Client: The target is a four helix bundle protein from the Parcubacteria group.

Target sequence: MEKIEKIEDLRVWQKAHELAILTYKITANFPDNEKYGLVSQMRRCCVSVPSNIAEAFRRRGKDKFVFYSYADASLEELRYQFLLSHELKYLNNEDYNTAKRLASETGGMLNRWVKSLKK

Starting binder: DDLERIIRYAILSFSRSVPYAALAIAVAIAAANDDDDDDDDENEMKFLKYHAYSVMFLNGSRDLLRAARRILREENQ

Here is the predicted structure of the unmutated complex.
């Protein structure tokens, strides 16, 4: 079993960080009237994913699974927000497909990581 | 306008929190009524999942309502 000492070496965190950067990039082109709506909400959610992974990583015992659950929940909220943004025509097909793929990869990696901790 | 749209997003986020809260409660009730503890870990993880989803959508609604209140205060000055 590999020992991971730094959060930056954890692959699921790296993927979540990449997703956060993508979300900031794509929301920069959203209409100004979404500044306090979807832009604000999506940027909060995308930062919450790697933040909760990092918090869980530092925790011991059962508390870490609470924070991994919050990371998963933030990701689920963000996935919905990508879908809504696409249906509102704020995201073209290329950006939506990229965001959807990255969110799905992050979610899959998170689930595998959490399952490995229970064994 | 911006205020009406922000309120609509707050309502939408709240609405998404409700079914997850109901699922979390249903899991808790089922676990409390079941004398067989073989599924305790699975039920705990289901509860944590649904509770976390509910909390995150509710927090999103709360944040949007705070933004709406800020706009109202600025308009009243």
């Amino acid at each position: 079993m590999e020992k991971i000492e730094k959060i930056e070496d954890l692959r699921v965190w790296q993927k979540a960080h990449e997703l956060a950067i993508l979300t900031y990039k794509i929301t920069a082109n959203f209409p100004d009237n979404e500044k306090y709506g979807l832009v604000s909400q999506m940027r909060r959610c995308c930062v919450s994913v790697p933040s909760n992974i990092a918090e869980a990583f530092r925790r011991r015992g059962k508390d870490k699974f609470v924070f991994y659950s919050y990371a998963d929940a933030s990701l689920e909220e963000l996935r919905y927000q990508f879908l809504l943004s696409h249906e509102l025509k704020y995201l073209n097909n290329e950006d939506y497909n990229t965001a959807k793929r990255l969110a799905s990869e992050t979610g899959g990696m998170l689930n595998r990581w959490v399952k490995s901790l229970k064994k | 306008d911006d205020l009406e749209r922000i309120i609509r997003y707050a309502i939408l986020s709240f609405s998404r929190s409700v079914p997850y809260a109901a699922l979390a409660i249903a899991v808790a009730i089922a676990a409390a009524n079941d004398d067989d503890d073989d599924d305790d870990d699975e039920n705990e993880m289901k509860f944590l999942k649904y509770h976390a989803y509910s909390v995150m959508f509710l927090n999103g609604s709360r944040d949007l309502l705070r933004a709406a209140r800020r706009i109202l205060r600025e308009e009243n000055q």

Consultant: Every structure and binding outcome here is a computational prediction, not a measurement.

Client: The first substitution is D63→Y, in the binder's second helix. The starting design has no reliable pose, so D63 has no contacts to go by. Could this boost predicted binding?

Consultant: Yes, it likely does, and this variant becomes the running best. Y63 packs against target R44. An aromatic ring may offer the arginine a broader surface than aspartate can.

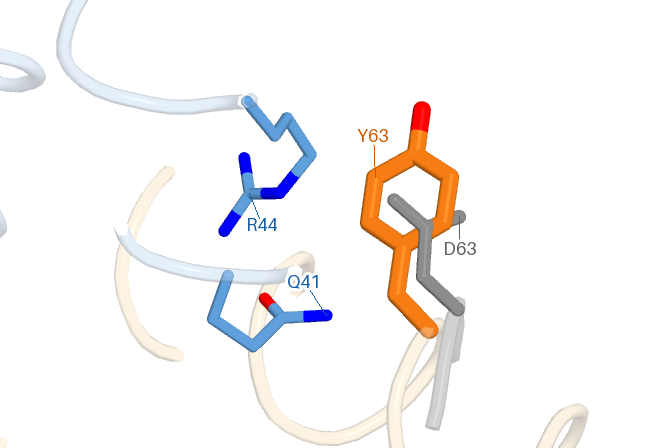
D63→Y near target Q41 and R44, with the old side chain gray, the new one orange and target residues blue. Throughout, dashed lines are the polar contacts of just the one model drawn; the text follows the consensus of the predictions, so the two can differ.

Client: Next come L12→A and Y53→R. In helix 1, L12 grazes target Y80 and L84. In helix 2, Y53 lies against target D72, A73 and E76, hydrogen-bonding to D72. True or false: this variant would outperform the running best.

Consultant: True, by a large predicted margin, and both substitutions carry forward. R53 forms salt bridges with target D72 and E76 and still meets A73, while A12 only brushes target Y80. Binder R5 and R70 gain contacts with target E34 and Y36, respectively. Matching the acidic patch with a positive charge is the likely benefit, though the substitutions are not separated.

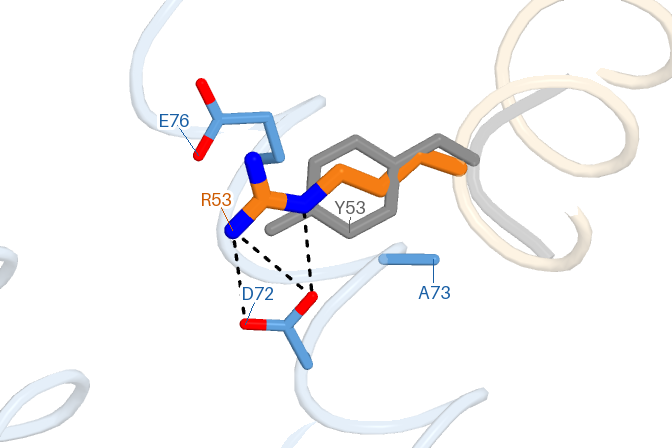
Y53→R with target D72, A73 and E76.

Client: Can a variant with F57→Y, A67→P and R70→W out-bind the running best? In helix 2, F57 rests on target E76, E77 and Y80, while A67 skims target Y36 and R70 leans on it.

Consultant: No, it is predicted to fall far short, with no dependable pose. Proline may disrupt the helix, but the other substitutions could contribute.

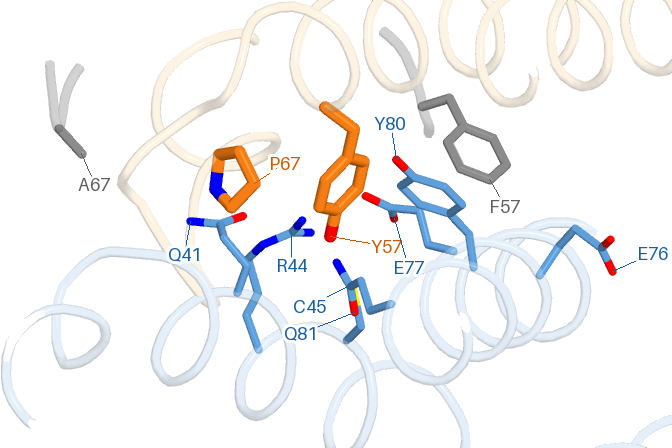
F57→Y and A67→P overlaid on the earlier pose, near target Q41, R44, E76, E77 and Y80.

Client: Evaluate L48→H with K49→H. In helix 2, L48 packs against target F65, and K49 lightly touches target S69 and D72.

Consultant: The pair probably underperforms the running best by a wide predicted margin, and no convincing pose emerges. Polar histidine may be a poor replacement for leucine against a phenylalanine, though the loss of the lysine could matter too.

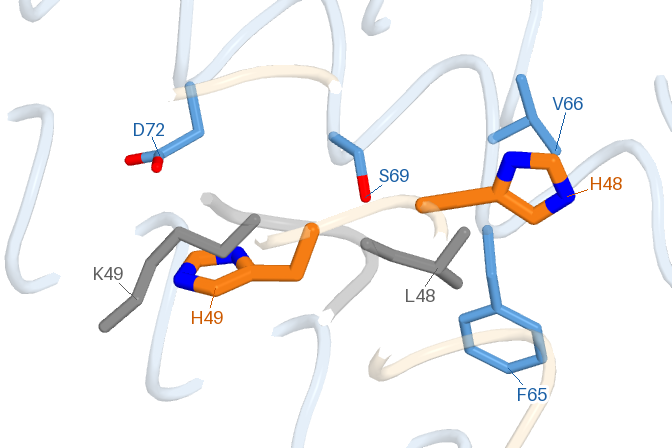
L48→H and K49→H with target F65, V66, S69 and D72.

Client: Could R5→Y, D41→E and F57→R boost modelled binding? R5, in helix 1, forms a salt bridge with target E34 and a hydrogen bond to the N33 backbone. D41, in helix 2, meets target K118, and F57 covers target E76, E77 and Y80.

Consultant: No, they are predicted to reduce binding sharply, leaving no reliable placement. Removing both a salt bridge and an aromatic contact is a plausible cause, but no single substitution can be blamed.

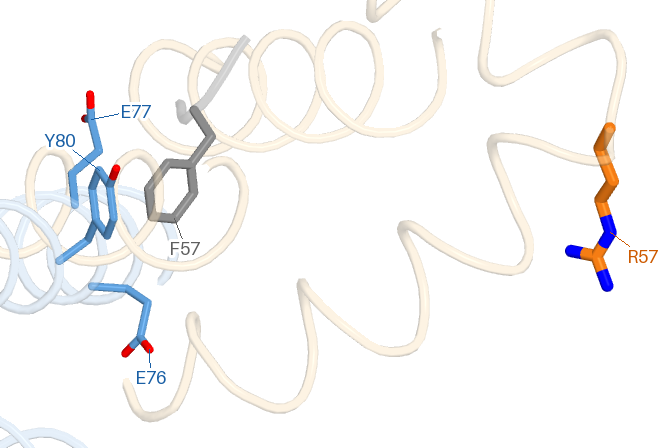
F57→R overlaid on the earlier pose, with target E76, E77 and Y80.

Client: Binder R16, in helix 1, lies against target Y80. True or false: R16→I would outperform the running best.

Consultant: True, it is predicted to bind better, and it is kept. I16 also lies against target Y80, while binder D41 loses its contact with target K118. A compact hydrophobic side chain may suit that ring better than a flexible, charged one.

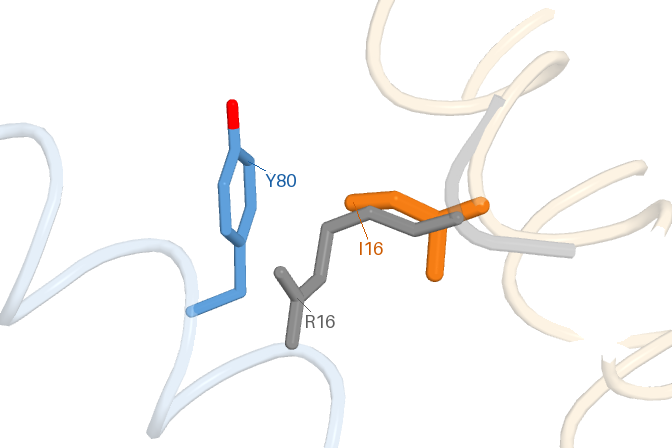
R16→I beside target Y80.

Client: Can Y9→E, R53→E and E74→D together out-bind the running best? Y9, in helix 1, hydrogen-bonds to target E34 and nestles against L38, L84 and L88. R53 pairs with target D72 and E76, and binder E74, late in helix 2, grazes target Y36.

Consultant: No, the variant is expected to fall far short and has no settled pose. Glutamate at binder position 53 would face like charges, and at 9 it would put a charge among leucines. Either could be costly.

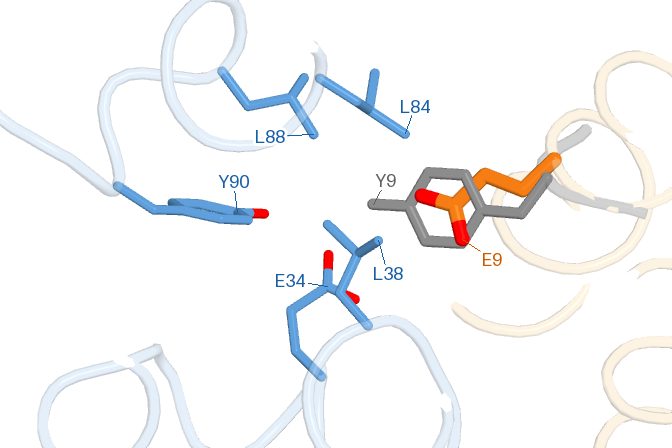
Y9→E overlaid on the earlier pose, with target E34, L38, L84 and L88.

Client: Evaluate I16→R, M56→R and Y63→D. I16 touches target Y80, M56 in helix 2 sits against target Y70, A73 and E77, and Y63 meets target R44.

Consultant: This is predicted to underperform by a lot. R56 makes a salt bridge with target E77 and hydrogen bonds to S48 and S74, and R16 still reaches target Y80. However, D63 only skims target Q41 and R44, and binder Y9 and A52 lose target L38 and Y70, respectively. Undoing two earlier gains may be enough to explain the drop, whatever R56 contributes.

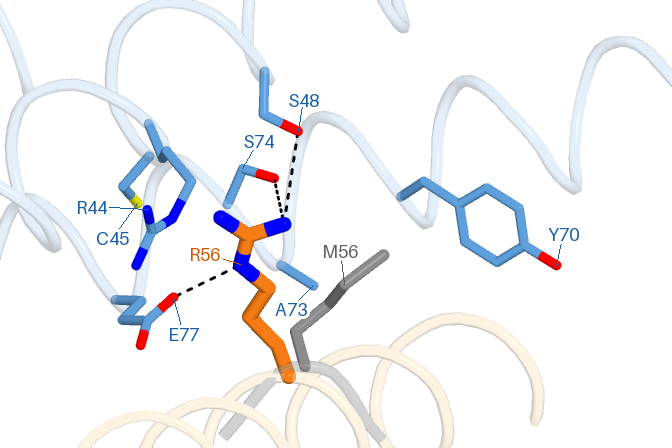
M56→R with target S48, Y70, A73, S74 and E77.

Client: Could R53→L alone boost predicted binding? The arginine bridges to target D72 and E76 and rests on A73.

Consultant: No, it is expected to weaken binding greatly, and the pose becomes uncertain. Leucine offers packing but no charge, so this isolated change suggests that the salt bridges are central.

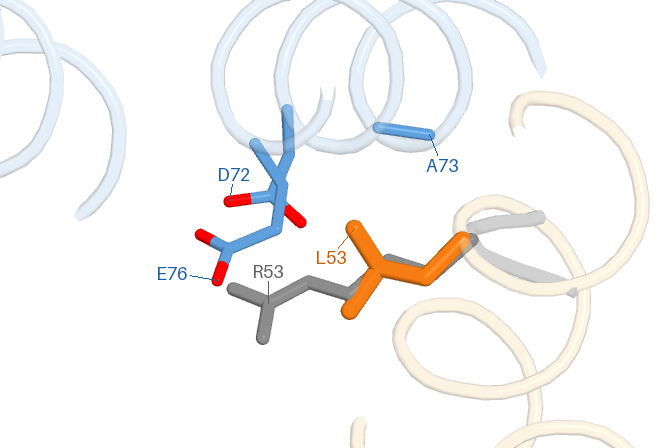
R53→L overlaid on the earlier pose, with target D72, A73 and E76.

Client: Binder K49 makes only glancing contact with target S69 and D72. True or false: K49→R would outperform the running best.

Consultant: False, it is predicted to do far worse, with no trustworthy pose. The charge is unchanged, and the lysine's light contacts do not explain so large a loss.

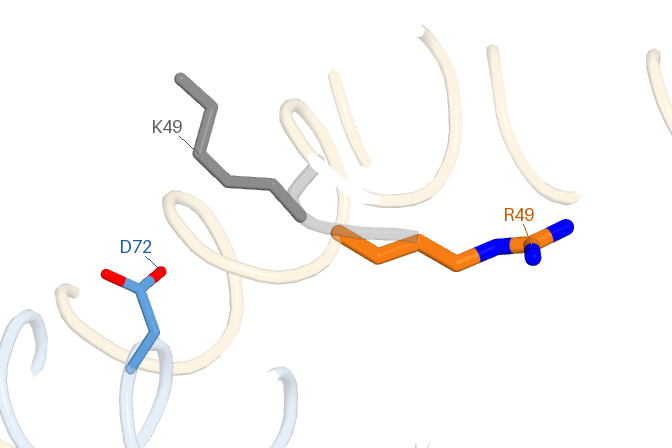
K49→R overlaid on the earlier pose, beside target D72.

Client: Can K49→R combined with M56→K out-bind the running best? K49 brushes target S69 and D72, and M56 contacts target Y70, A73 and E77.

Consultant: No, it is predicted to fall short. R49 keeps the same faint contacts. K56 touches target A73 and hydrogen-bonds to S74, but sits near target R44, which may repel it. Binder A52 also loses target Y70. The contacts do not explain why this pair holds a pose when K49→R alone does not.

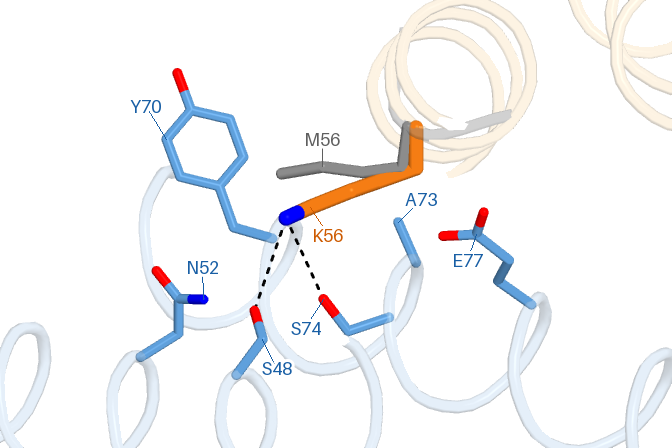
M56→K with target Y70, A73, S74 and E77.

Client: Evaluate Y20→A, M56→L and A67→G. Y20, in helix 1, hydrogen-bonds to target E76, M56 lies on target Y70, A73 and E77, and A67 now rests against target Y36.

Consultant: The variant is expected to underperform badly, and it cannot be placed with confidence. Alanine removes a hydrogen bond and glycine may loosen the helix, so the leucine's own effect is unknown.

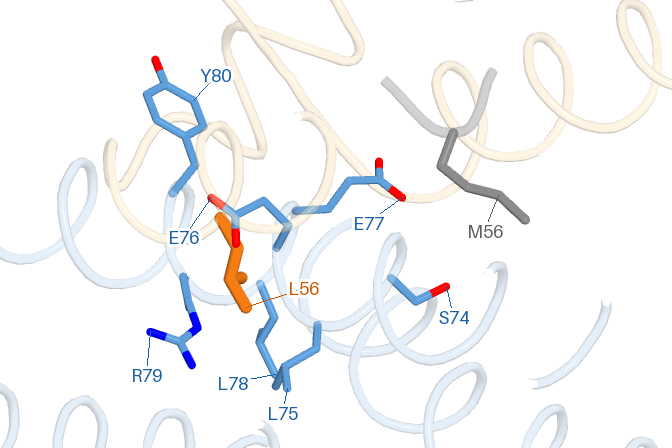
M56→L overlaid on the earlier pose, near target S74, E76, E77 and Y80.

Client: Could I16→M boost computed binding? The isoleucine packs against target Y80.

Consultant: No, it is predicted to reduce binding. M16 still meets target Y80, but binder L48 loses target F65. The more rigid, branched isoleucine may seat the binder better, although the local contacts show no clear cause.

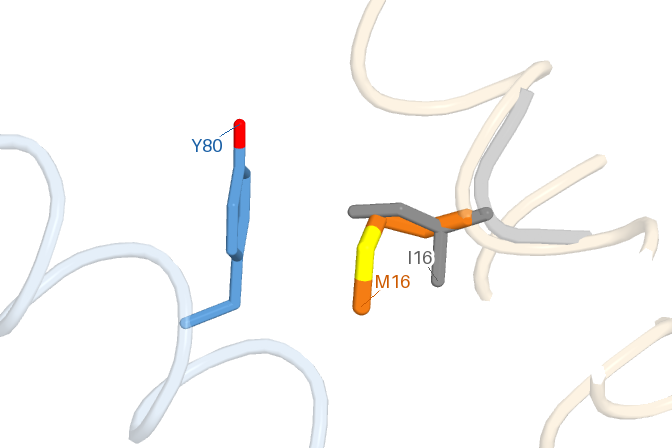
I16→M beside target Y80.

Client: True or false: M45→Y with M56→K would outperform the running best. M45, in helix 2, touches target F65 and K118, and M56 touches target Y70, A73 and E77.

Consultant: False, it is expected to underperform. Y45 spreads over target F65, Y68, S69 and V114. K56 gains a salt bridge to target E77 but again lies near R44. Binder A52 loses target Y70, and Y63 shifts from target R44 to Q41. Repulsion at binder position 56 may outweigh the added contacts, though the lysine is not tested alone.

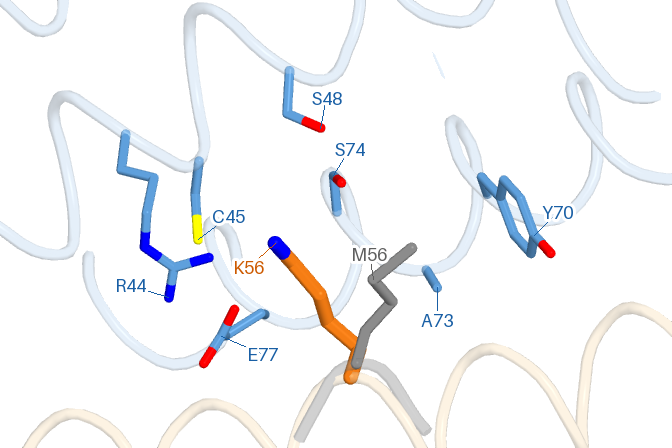
M56→K with target R44, Y70, A73, S74 and E77.

Client: Can S13→H, L64→F and A67→V out-bind the running best? S13, in helix 1, has no consistent target contact. In helix 2, L64 meets target Q41 and A67 meets target Y36.

Consultant: Yes, the prediction is that they can, and all three carry forward. H13 packs against target E77 and Y80 and hydrogen-bonds to Q81. F64 covers target G37 and Q41, while V67 just grazes target Y36. Binder Y63 trades target R44 for hydrogen bonds to S40 and the Y36 backbone, and A12 settles onto target Y80. Binder R5 and M56 lose packing against target N33 and E77, respectively. Larger side chains plausibly fill unused space, but the credit belongs to the set.

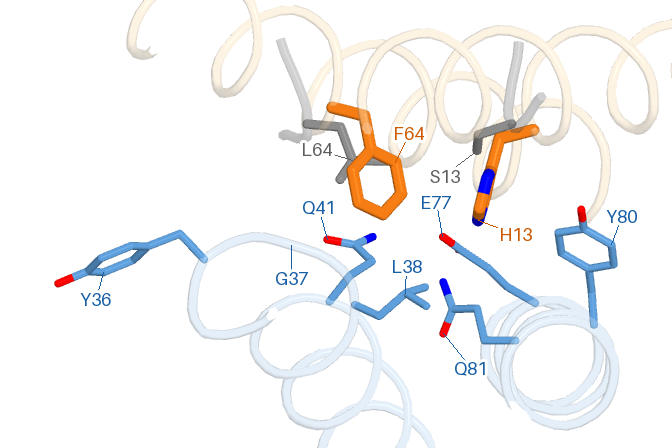
L64→F and S13→H with target G37, Q41, E77, Y80 and Q81.

Client: Evaluate M56→I. The methionine now contacts target Y70 and A73.

Consultant: It is predicted to roughly match the running best, so M56 stays. I56 keeps those contacts and adds target E77, and binder V55 picks up target Y70. The site seems to tolerate another hydrophobic shape without rewarding the extra contact.

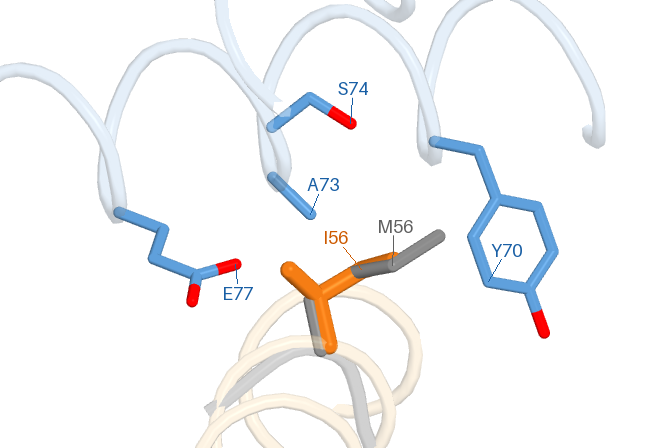
M56→I with target Y70, A73, S74 and E77.

Client: Could F57→Y with F64→W boost modelled binding? F57 lies across target E76, E77 and Y80, and F64 across target G37 and Q41.

Consultant: No, the pair is predicted to reduce binding. Both keep their contacts, with Y57 adding a hydrogen bond to the target's E76 backbone and W64 reaching target L38. Binder M56 regains target E77, but M45 loses target F65. The bulkier side chains may shift helix 2 at the expense of its other end.

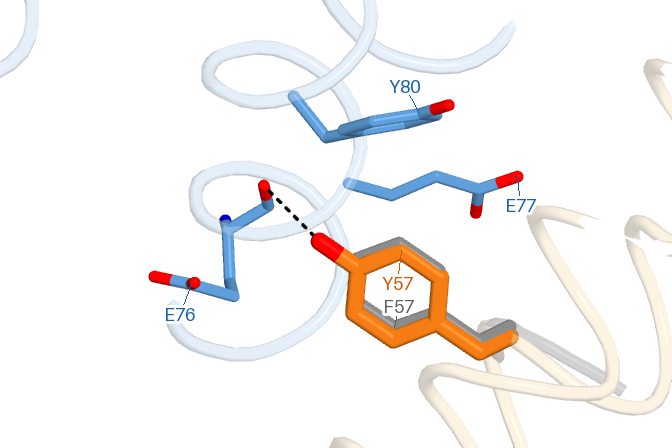
F57→Y with target E76, E77 and Y80.

Client: Which design is best overall?

Consultant: The one carrying L12→A, S13→H, R16→I, Y53→R, D63→Y, L64→F and A67→V. It has a confidently modelled interface and is predicted to bind far better than the start.

Final binder: DDLERIIRYAIAHFSISVPYAALAIAVAIAAANDDDDDDDDENEMKFLKYHARSVMFLNGSRYFLRVARRILREENQ

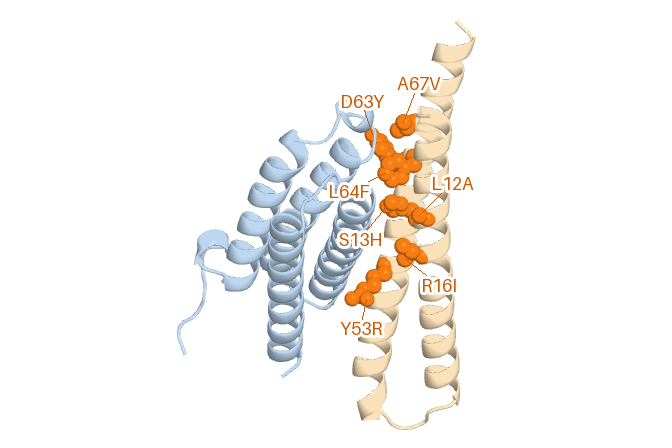
The final complex, with the target pale blue, the binder pale orange and side chains that differ from the start as orange spheres.

Client: What does this target want from a binder?

Consultant: The predictions favor arginine at binder position 53, facing target D72 and E76, with hydrophobic and aromatic packing on either side. Along helix 2, that means methionine or isoleucine at 56 against target Y70 and A73, phenylalanines at 57 and 64, and tyrosine at 63 by target Y36, S40 and Q41. Binder M45 and L48 cover target F65.

On helix 1, they favor isoleucine at 16 against target Y80. The best model also has R5 and Y9 engaging target E34, H13 bonding to target Q81, and Y20 bonding to target E76. Those four, like 45, 48, 57 and 64, change only in combinations, so their individual worth is less certain.

The predictions argue against removing the positive charge at binder position 53 or swapping K49 for arginine. More tentatively, they disfavor a positive charge at 56 near target R44, proline or glycine at 67, and enlarging 57 and 64 together. Extra contacts alone do not ensure better predicted binding, especially when packing is lost elsewhere along the helix.